A phenylalanine juts from a helix of the target, gamma-aminobutyric acid receptor-associated protein, and the heavy chain of an antibody Fv gathers around its ring. Every structure and binding outcome here is a computational prediction, and none comes from an assay.

Target: MSSQYQRSIPFEVRRREGETVRAKYPNKIPIIVERAARSQVPELEQNKYLVPSDLTVGQLFFLIRLRVSMRPEEALFFFVKNSIPPSSSPLAAVYEEHHEEDLFLYITYSNESVYGA

Starting Fv: VH: QVQLVQSGAEVKKPGSSVKVSCKASGGTLNDYIIHWVRQAPGQGLEYLGYISPKAGFKNYNEKFKGRVTITADKSTSTAYMELSSLRSEDTAVYYCARSDYSYSSDSFAYWGQGTMVTVSS VL: DVVMTQSPLSLPVTLGQPASISCRSSQSHDDFNRNTNLYWFQQRPGQSPRRLIYKVSNRDSGVPDRFSGSGSGTDFTLKISRVEAEDVGVYYCMQDLLLDFTFGQGTKLEIK

Structure prediction before any mutation:
Amino acid sequence: MSSQYQRSIPFEVRRREGETVRAKYPNKIPIIVERAARSQVPELEQNKYLVPSDLTVGQLFFLIRLRVSMRPEEALFFFVKNSIPPSSSPLAAVYEEHHEEDLFLYITYSNESVYGA
Amino acid sequence: QVQLVQSGAEVKKPGSSVKVSCKASGGTLNDYIIHWVRQAPGQGLEYLGYISPKAGFKNYNEKFKGRVTITADKSTSTAYMELSSLRSEDTAVYYCARSDYSYSSDSFAYWGQGTMVTVSS
Amino acid sequence: DVVMTQSPLSLPVTLGQPASISCRSSQSHDDFNRNTNLYWFQQRPGQSPRRLIYKVSNRDSGVPDRFSGSGSGTDFTLKISRVEAEDVGVYYCMQDLLLDFTFGQGTKLEIK
Repeated sequence: MSSQYQRSIPFEVRRREGETVRAKYPNKIPIIVERAARSQVPELEQNKYLVPSDLTVGQLFFLIRLRVSMRPEEALFFFVKNSIPPSSSPLAAVYEEHHEEDLFLYITYSNESVYGA
Repeated sequence: QVQLVQSGAEVKKPGSSVKVSCKASGGTLNDYIIHWVRQAPGQGLEYLGYISPKAGFKNYNEKFKGRVTITADKSTSTAYMELSSLRSEDTAVYYCARSDYSYSSDSFAYWGQGTMVTVSS
Repeated sequence: DVVMTQSPLSLPVTLGQPASISCRSSQSHDDFNRNTNLYWFQQRPGQSPRRLIYKVSNRDSGVPDRFSGSGSGTDFTLKISRVEAEDVGVYYCMQDLLLDFTFGQGTKLEIK
């Protein structure tokens, strides 16, 4: 399944931007964060981010959660390539393994722990 | 009513460390993010880092890597900022500030009174 | 590296006259981190900073309606429609870019 960002922006434009930001900011990672289609959680006001590569996955998801404006007790899950990455994983390792051909890492969030439900 | 009360002023020698406390009254620390900001005399505000006790995360401004440690004690609703290897340019007022659920609606809404740290040789 | 640039750095104003402070983000490459997490703080002499405006244009409770914030993209403005004596102090913008908390240099507002 393709992301809304990928459907709305031509590949050549996305790839050029990915190449530019990776060259200019080698210690940062470009990400796209989108709500899962059936999720009941609020949408992010912005879904394109440039983040420090030395974060763990848990640190990144904590900060994204703050921008979704959810209460601490509400469940939120994050997916990369249909799975929930371990919180302690270095984001740089997740990026190296899972970035798309446009050089972006795509993250989906949902209130459900099962992708594609 | 939320109040952040900081420890008192300190005078330190170069090479030593300082630990500043920030106590939340009227609530618990666990549901908040505590930020640390400093201001050298006659200068602007400079961000140091944060801790989220409930989430178990903290992060520091790269400028202070290796010298700053931010901790929290859940039982006393107190956060701490420790700065080591002090230099004269670390002379500043150190503030804590609080964020809550909504990053944009309650971020930095509450500030402590500030703690003056003077580093003199 | 994001830099927040405030203008002017010193702002002498006659009582009752308007004041305007600008804040510009150095982000040049991107739609990245375009956001509404832009804040204005007031620091009166000898006091802690006080938040005035959050999310570009929202006034905090207890902030007089003579204060207003506006802007988008990389350019933001704080306006005071009629300066009062109590408005003396230093004003800071701050941008929160998902881990990059950056303050402007400050604008010192004085009564001439």

Residues are numbered sequentially along each chain, and the antibody's are marked heavy or light. That phenylalanine, target F62, meets heavy I33, Y50, S52, A55 and F57. Light F32 settles among target V21, P30, Y49, L50 and F104, while light L98 and L99 lean on target L63.

Problem: Should I expect light N35D to boost binding?

Solution: No, expect about the same binding. The asparagine in CDR-L1 only grazes target Q46 and R67, whereas aspartate forms a salt bridge with R67. Heavy Y101 also gains contact with target L66, but light R34 loses its backbone hydrogen bond to target Q46, and light L98 leaves target L63. These changes may cancel out. The starting Fv remains the current lead.

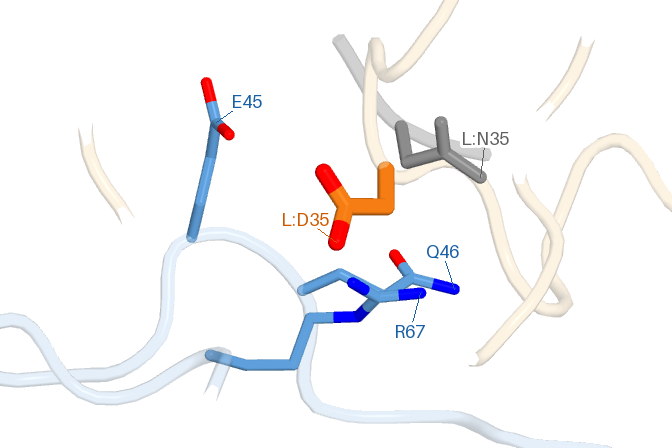
Light N35D is shown near target E45, Q46 and R67, with the old side chain gray, the new one orange and target residues blue. The close-ups each come from a single predicted structure, whose polar contacts are dashed; the text goes by what most predictions agree on, which may be fewer bonds.

Problem: Can you tell me if heavy Y101D + light H29L compromises binding?

Solution: Yes, predicted binding is compromised. Beforehand, heavy Y101 in CDR-H3 brushes target L66, and light H29 in CDR-L1 rests against target T20. The candidate cannot be placed reliably on the target, and neither mutation can be blamed alone.

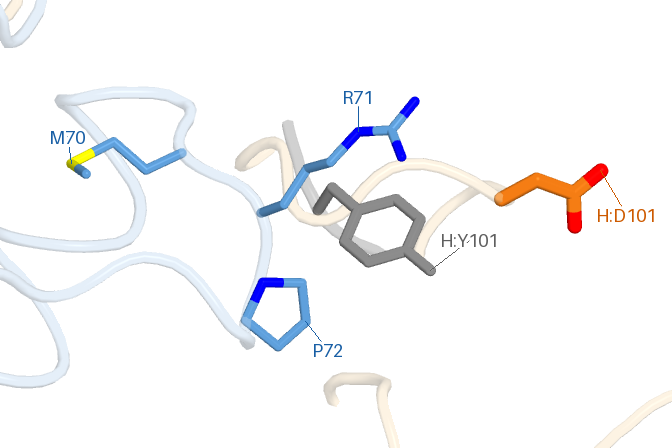
Heavy Y101D is overlaid on the earlier pose beside target M70, R71 and P72.

Problem: Is heavy A55L an upgrade over the current lead?

Solution: No, it's a predicted downgrade. This CDR-H2 alanine lies against target F62. Leucine's contacts are uncertain, but its larger side chain may crowd a ring that is already closely surrounded.

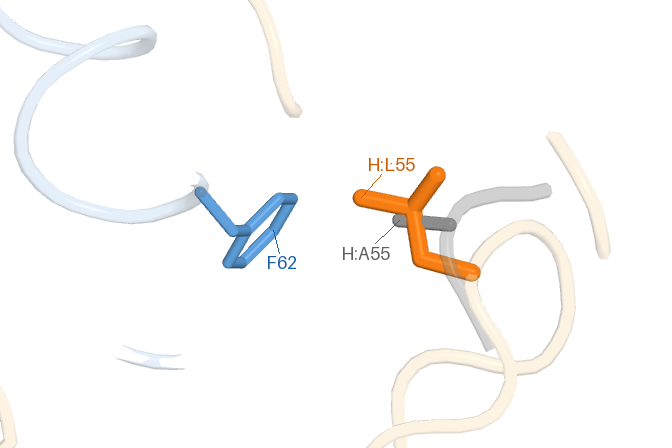
Heavy A55L is shown with target F62.

Problem: Should I expect a boost from light R34Y?

Solution: No, expect little change. The CDR-L1 arginine hydrogen-bonds to target Q46 through its backbone, while tyrosine lies against target E45 and Q46. The trade appears even, and it is not kept.

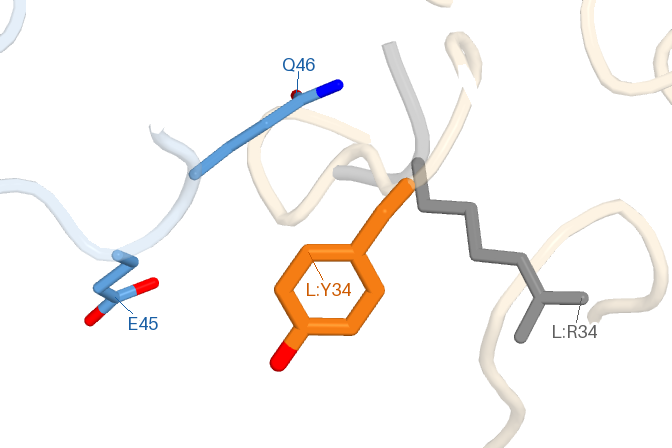
Light R34Y appears beside target E45 and Q46.

Problem: Does light D100R compromise binding?

Solution: No, predicted binding is intact, at about the same level. The CDR-L3 aspartate has no lasting partner, whereas arginine reaches target P52 and forms a salt bridge with target D54. Heavy K54 also meets target P72, but light T36 and L98 lose their packing against target E45 and L63, respectively. Those losses may offset the new charge pair, and the current lead stays.

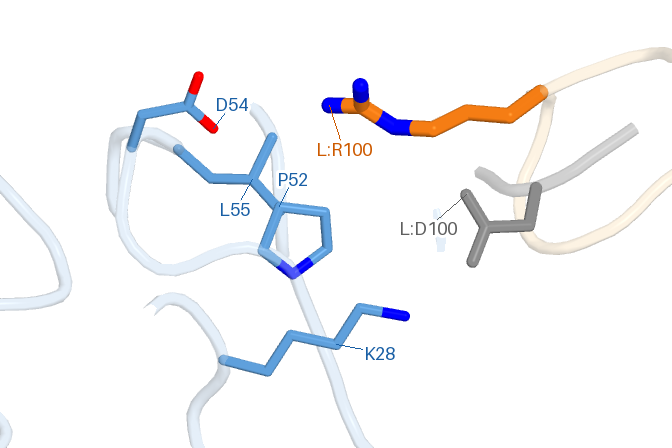
Light D100R is shown with target K28, P52, D54 and L55.

Problem: Is light D96T an upgrade for binding?

Solution: No, it's computed to be a downgrade. This CDR-L3 aspartate sits just within reach of target R67, and the threonine candidate has no dependable bound structure. Removing a negative charge near that arginine plausibly costs attraction, even where direct contact is slight.

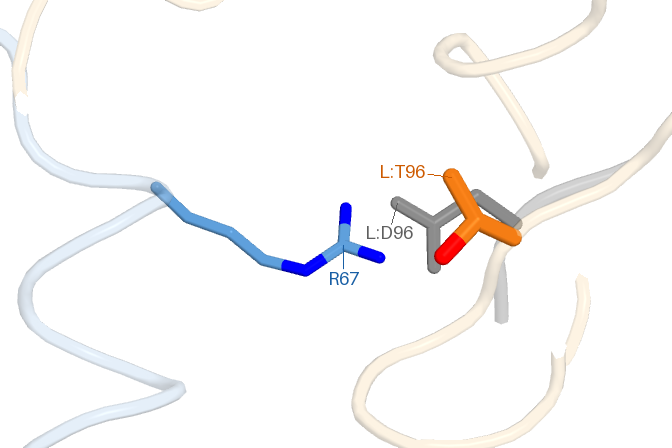
Light D96T appears with target R67.

Problem: Should I expect light N37W to boost binding?

Solution: Yes, a boost is predicted. Asparagine at this CDR-L1 position hardly reaches target R67. Tryptophan lies against it and hydrogen-bonds to target E45, although light T36 stops packing against E45. A broad aromatic ring suits arginine's flat, charged end, which may explain the gain. This candidate becomes the current lead.

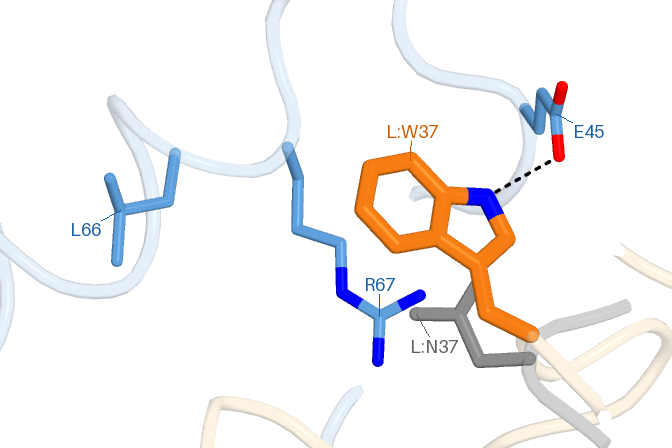
Light N37W is shown among target E45, L66 and R67.

Problem: Can you tell me if light R34G compromises binding?

Solution: Yes, modelled binding is severely compromised. Arginine's backbone hydrogen-bonds to target Q46, but with glycine no trustworthy pose emerges. Since tyrosine is tolerated here in the starting Fv, the trouble may be glycine's flexibility, loosening the loop that carries light F32.

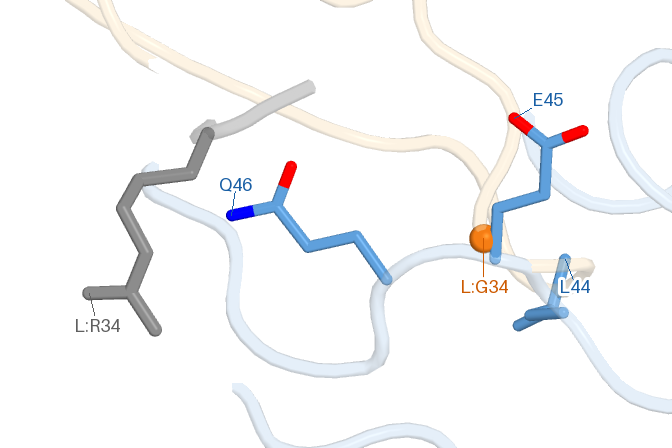
Light R34G is overlaid on the earlier pose near target L44, E45 and Q46.

Problem: Is light L98Y an upgrade over the current lead?

Solution: No, it's a large predicted downgrade. This CDR-L3 leucine nestles among target Y49, L63 and R67. Tyrosine's placement is uncertain, but its rigid ring and polar hydroxyl may fit that space poorly.

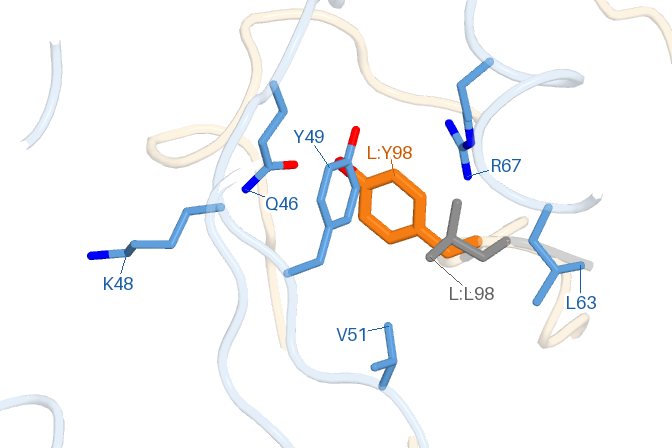
Light L98Y is overlaid on the earlier pose among target residues including Y49, L63 and R67.

Problem: Should I expect heavy D106L to strengthen binding?

Solution: Yes, expect a boost. Neither residue at this CDR-H3 position keeps steady contact with the target, so the effect seems indirect. Neighbouring heavy S105 now meets target L66 and hydrogen-bonds to target R67, while light L99 loses contact with target F62. Replacing the charge may let the loop settle differently. The mutation joins light N37W in the current lead.

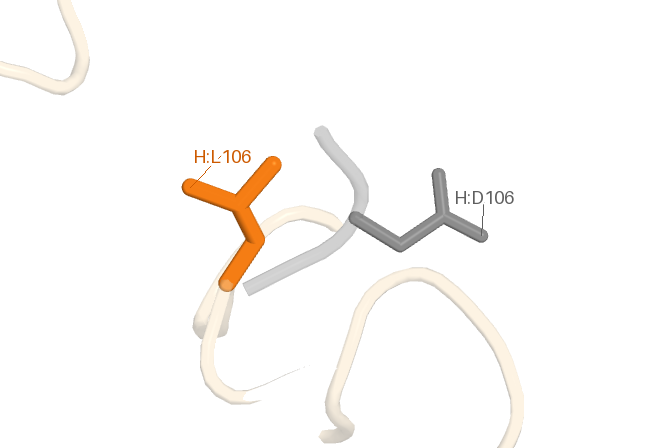
Heavy D106L is shown with the old binder laid onto the new pose and no target residue close enough to draw.

Problem: Does light H29L, on its own, compromise binding?

Solution: Yes, predicted binding falls sharply. In the current lead the histidine only skims target E17, and the leucine candidate gives no reliable pose, so contacts do not explain the drop. Histidine may support the shape of CDR-L1. This mutation could also account for the earlier decline alongside heavy Y101D, whose own effect remains unknown.

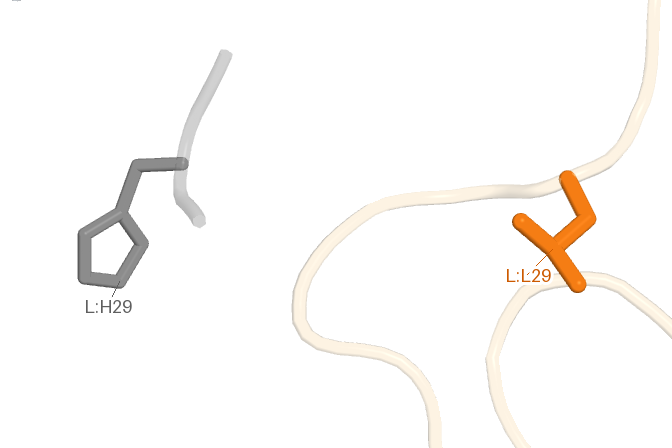
Light H29L is overlaid on the earlier pose, with no target residue near enough to draw.

Problem: Is light L98M an upgrade for binding?

Solution: No, it's a steep computed downgrade. Leucine touches target Y49, L63 and R67, while methionine's contacts cannot be established. Methionine is also hydrophobic, but longer and unbranched. Together with the tyrosine result, this suggests that leucine's shape matters.

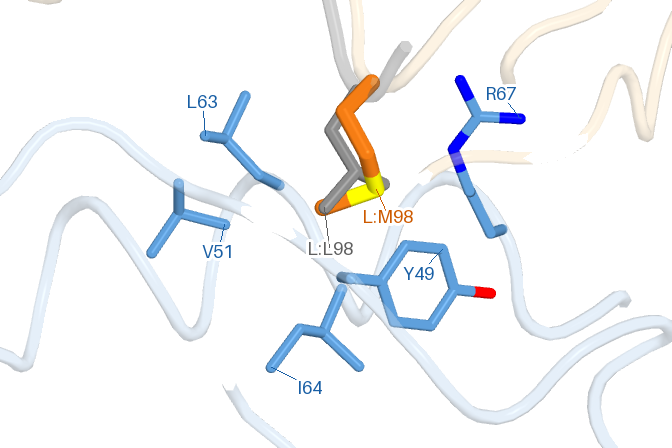
Light L98M is shown with target Y49, V51, L63, I64 and R67.

Problem: Should I expect light W37Y + light L97D to boost binding?

Solution: Yes, a boost is expected. Tyrosine keeps a ring against target R67 but gives up tryptophan's hydrogen bond to target E45. At light 97 in CDR-L3, both leucine and aspartate only graze R67, though the added negative charge may suit it. Elsewhere, light L99 regains target F62, and target D54 loses both a like-charge neighbour, heavy E62, and a salt bridge to heavy K65. Neither mutation can take sole credit, and both enter the current lead.

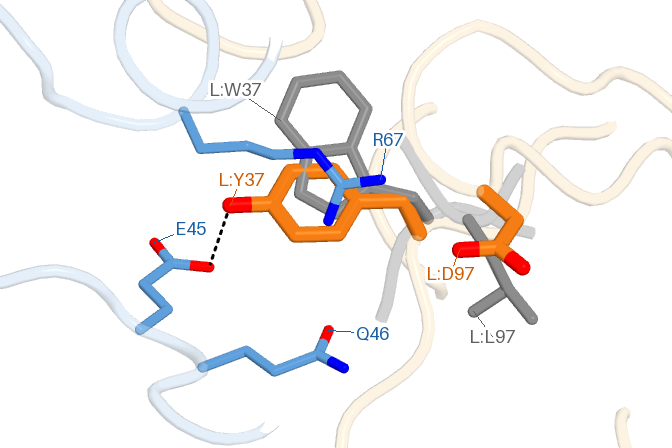
Light W37Y + light L97D appears with target E45, Q46 and R67.

Problem: Can you tell me if heavy Y103D compromises binding?

Solution: Yes, binding is predicted to weaken. The CDR-H3 tyrosine lightly touches target L66 and S69, while aspartate finds no steady partner. Heavy K54 and S102 gain contact with target P72 and R71, respectively, so the contacts offer no clear explanation. The mutation is dropped.

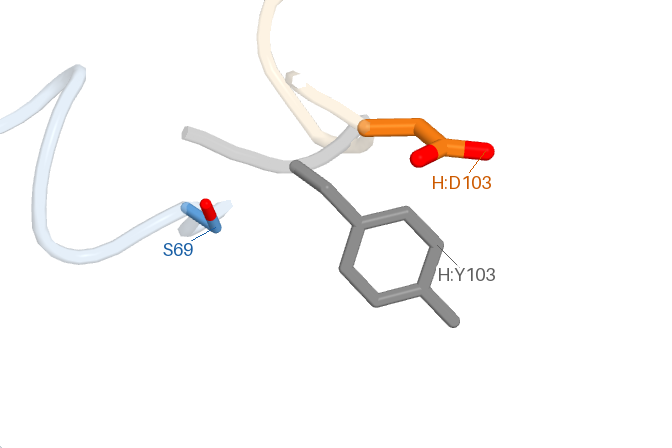
Heavy Y103D is shown beside target S69.

The best design carries heavy D106L + light N37Y + light L97D. Its predicted binding is far better than the starting Fv's, with moderate confidence in the modelled interface.

Final Fv: VH: QVQLVQSGAEVKKPGSSVKVSCKASGGTLNDYIIHWVRQAPGQGLEYLGYISPKAGFKNYNEKFKGRVTITADKSTSTAYMELSSLRSEDTAVYYCARSDYSYSSLSFAYWGQGTMVTVSS VL: DVVMTQSPLSLPVTLGQPASISCRSSQSHDDFNRNTYLYWFQQRPGQSPRRLIYKVSNRDSGVPDRFSGSGSGTDFTLKISRVEAEDVGVYYCMQDDLLDFTFGQGTKLEIK

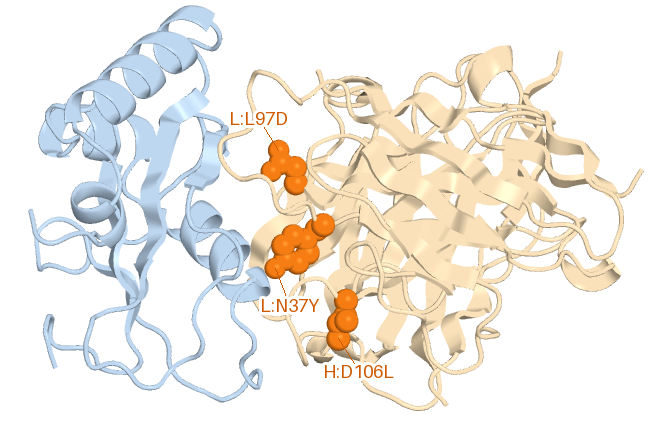
The whole final complex shows the target in pale blue, the binder in pale orange and the side chains that differ from the start as orange spheres.

The predictions favor a binder that covers the target's hydrophobic patches and surrounds its R67. Target F62 is held by heavy I33, Y50, S52, F57 and Y101, with small alanine preferred over leucine at heavy 55. Aromatic light F32 fills the patch around target V21, P30, L50 and F104, though no candidate tests it. Light L98 and L99 cover target L63, and leucine is strongly preferred to tyrosine or methionine at light 98.

Around target R67, the favored arrangement is an aromatic ring at light 37 with acidic residues nearby, especially light D96, which forms a salt bridge to it in the final model. Light D30 and K55 add charge pairs with target K24 and E45, respectively. Leucine beats aspartate at heavy 106, beside the backbone hydrogen bond from heavy S105 to target L66. The predictions argue against glycine at light 34, leucine at light 29, threonine at light 96 and aspartate at heavy 103, and against assuming that a new salt bridge alone will improve binding.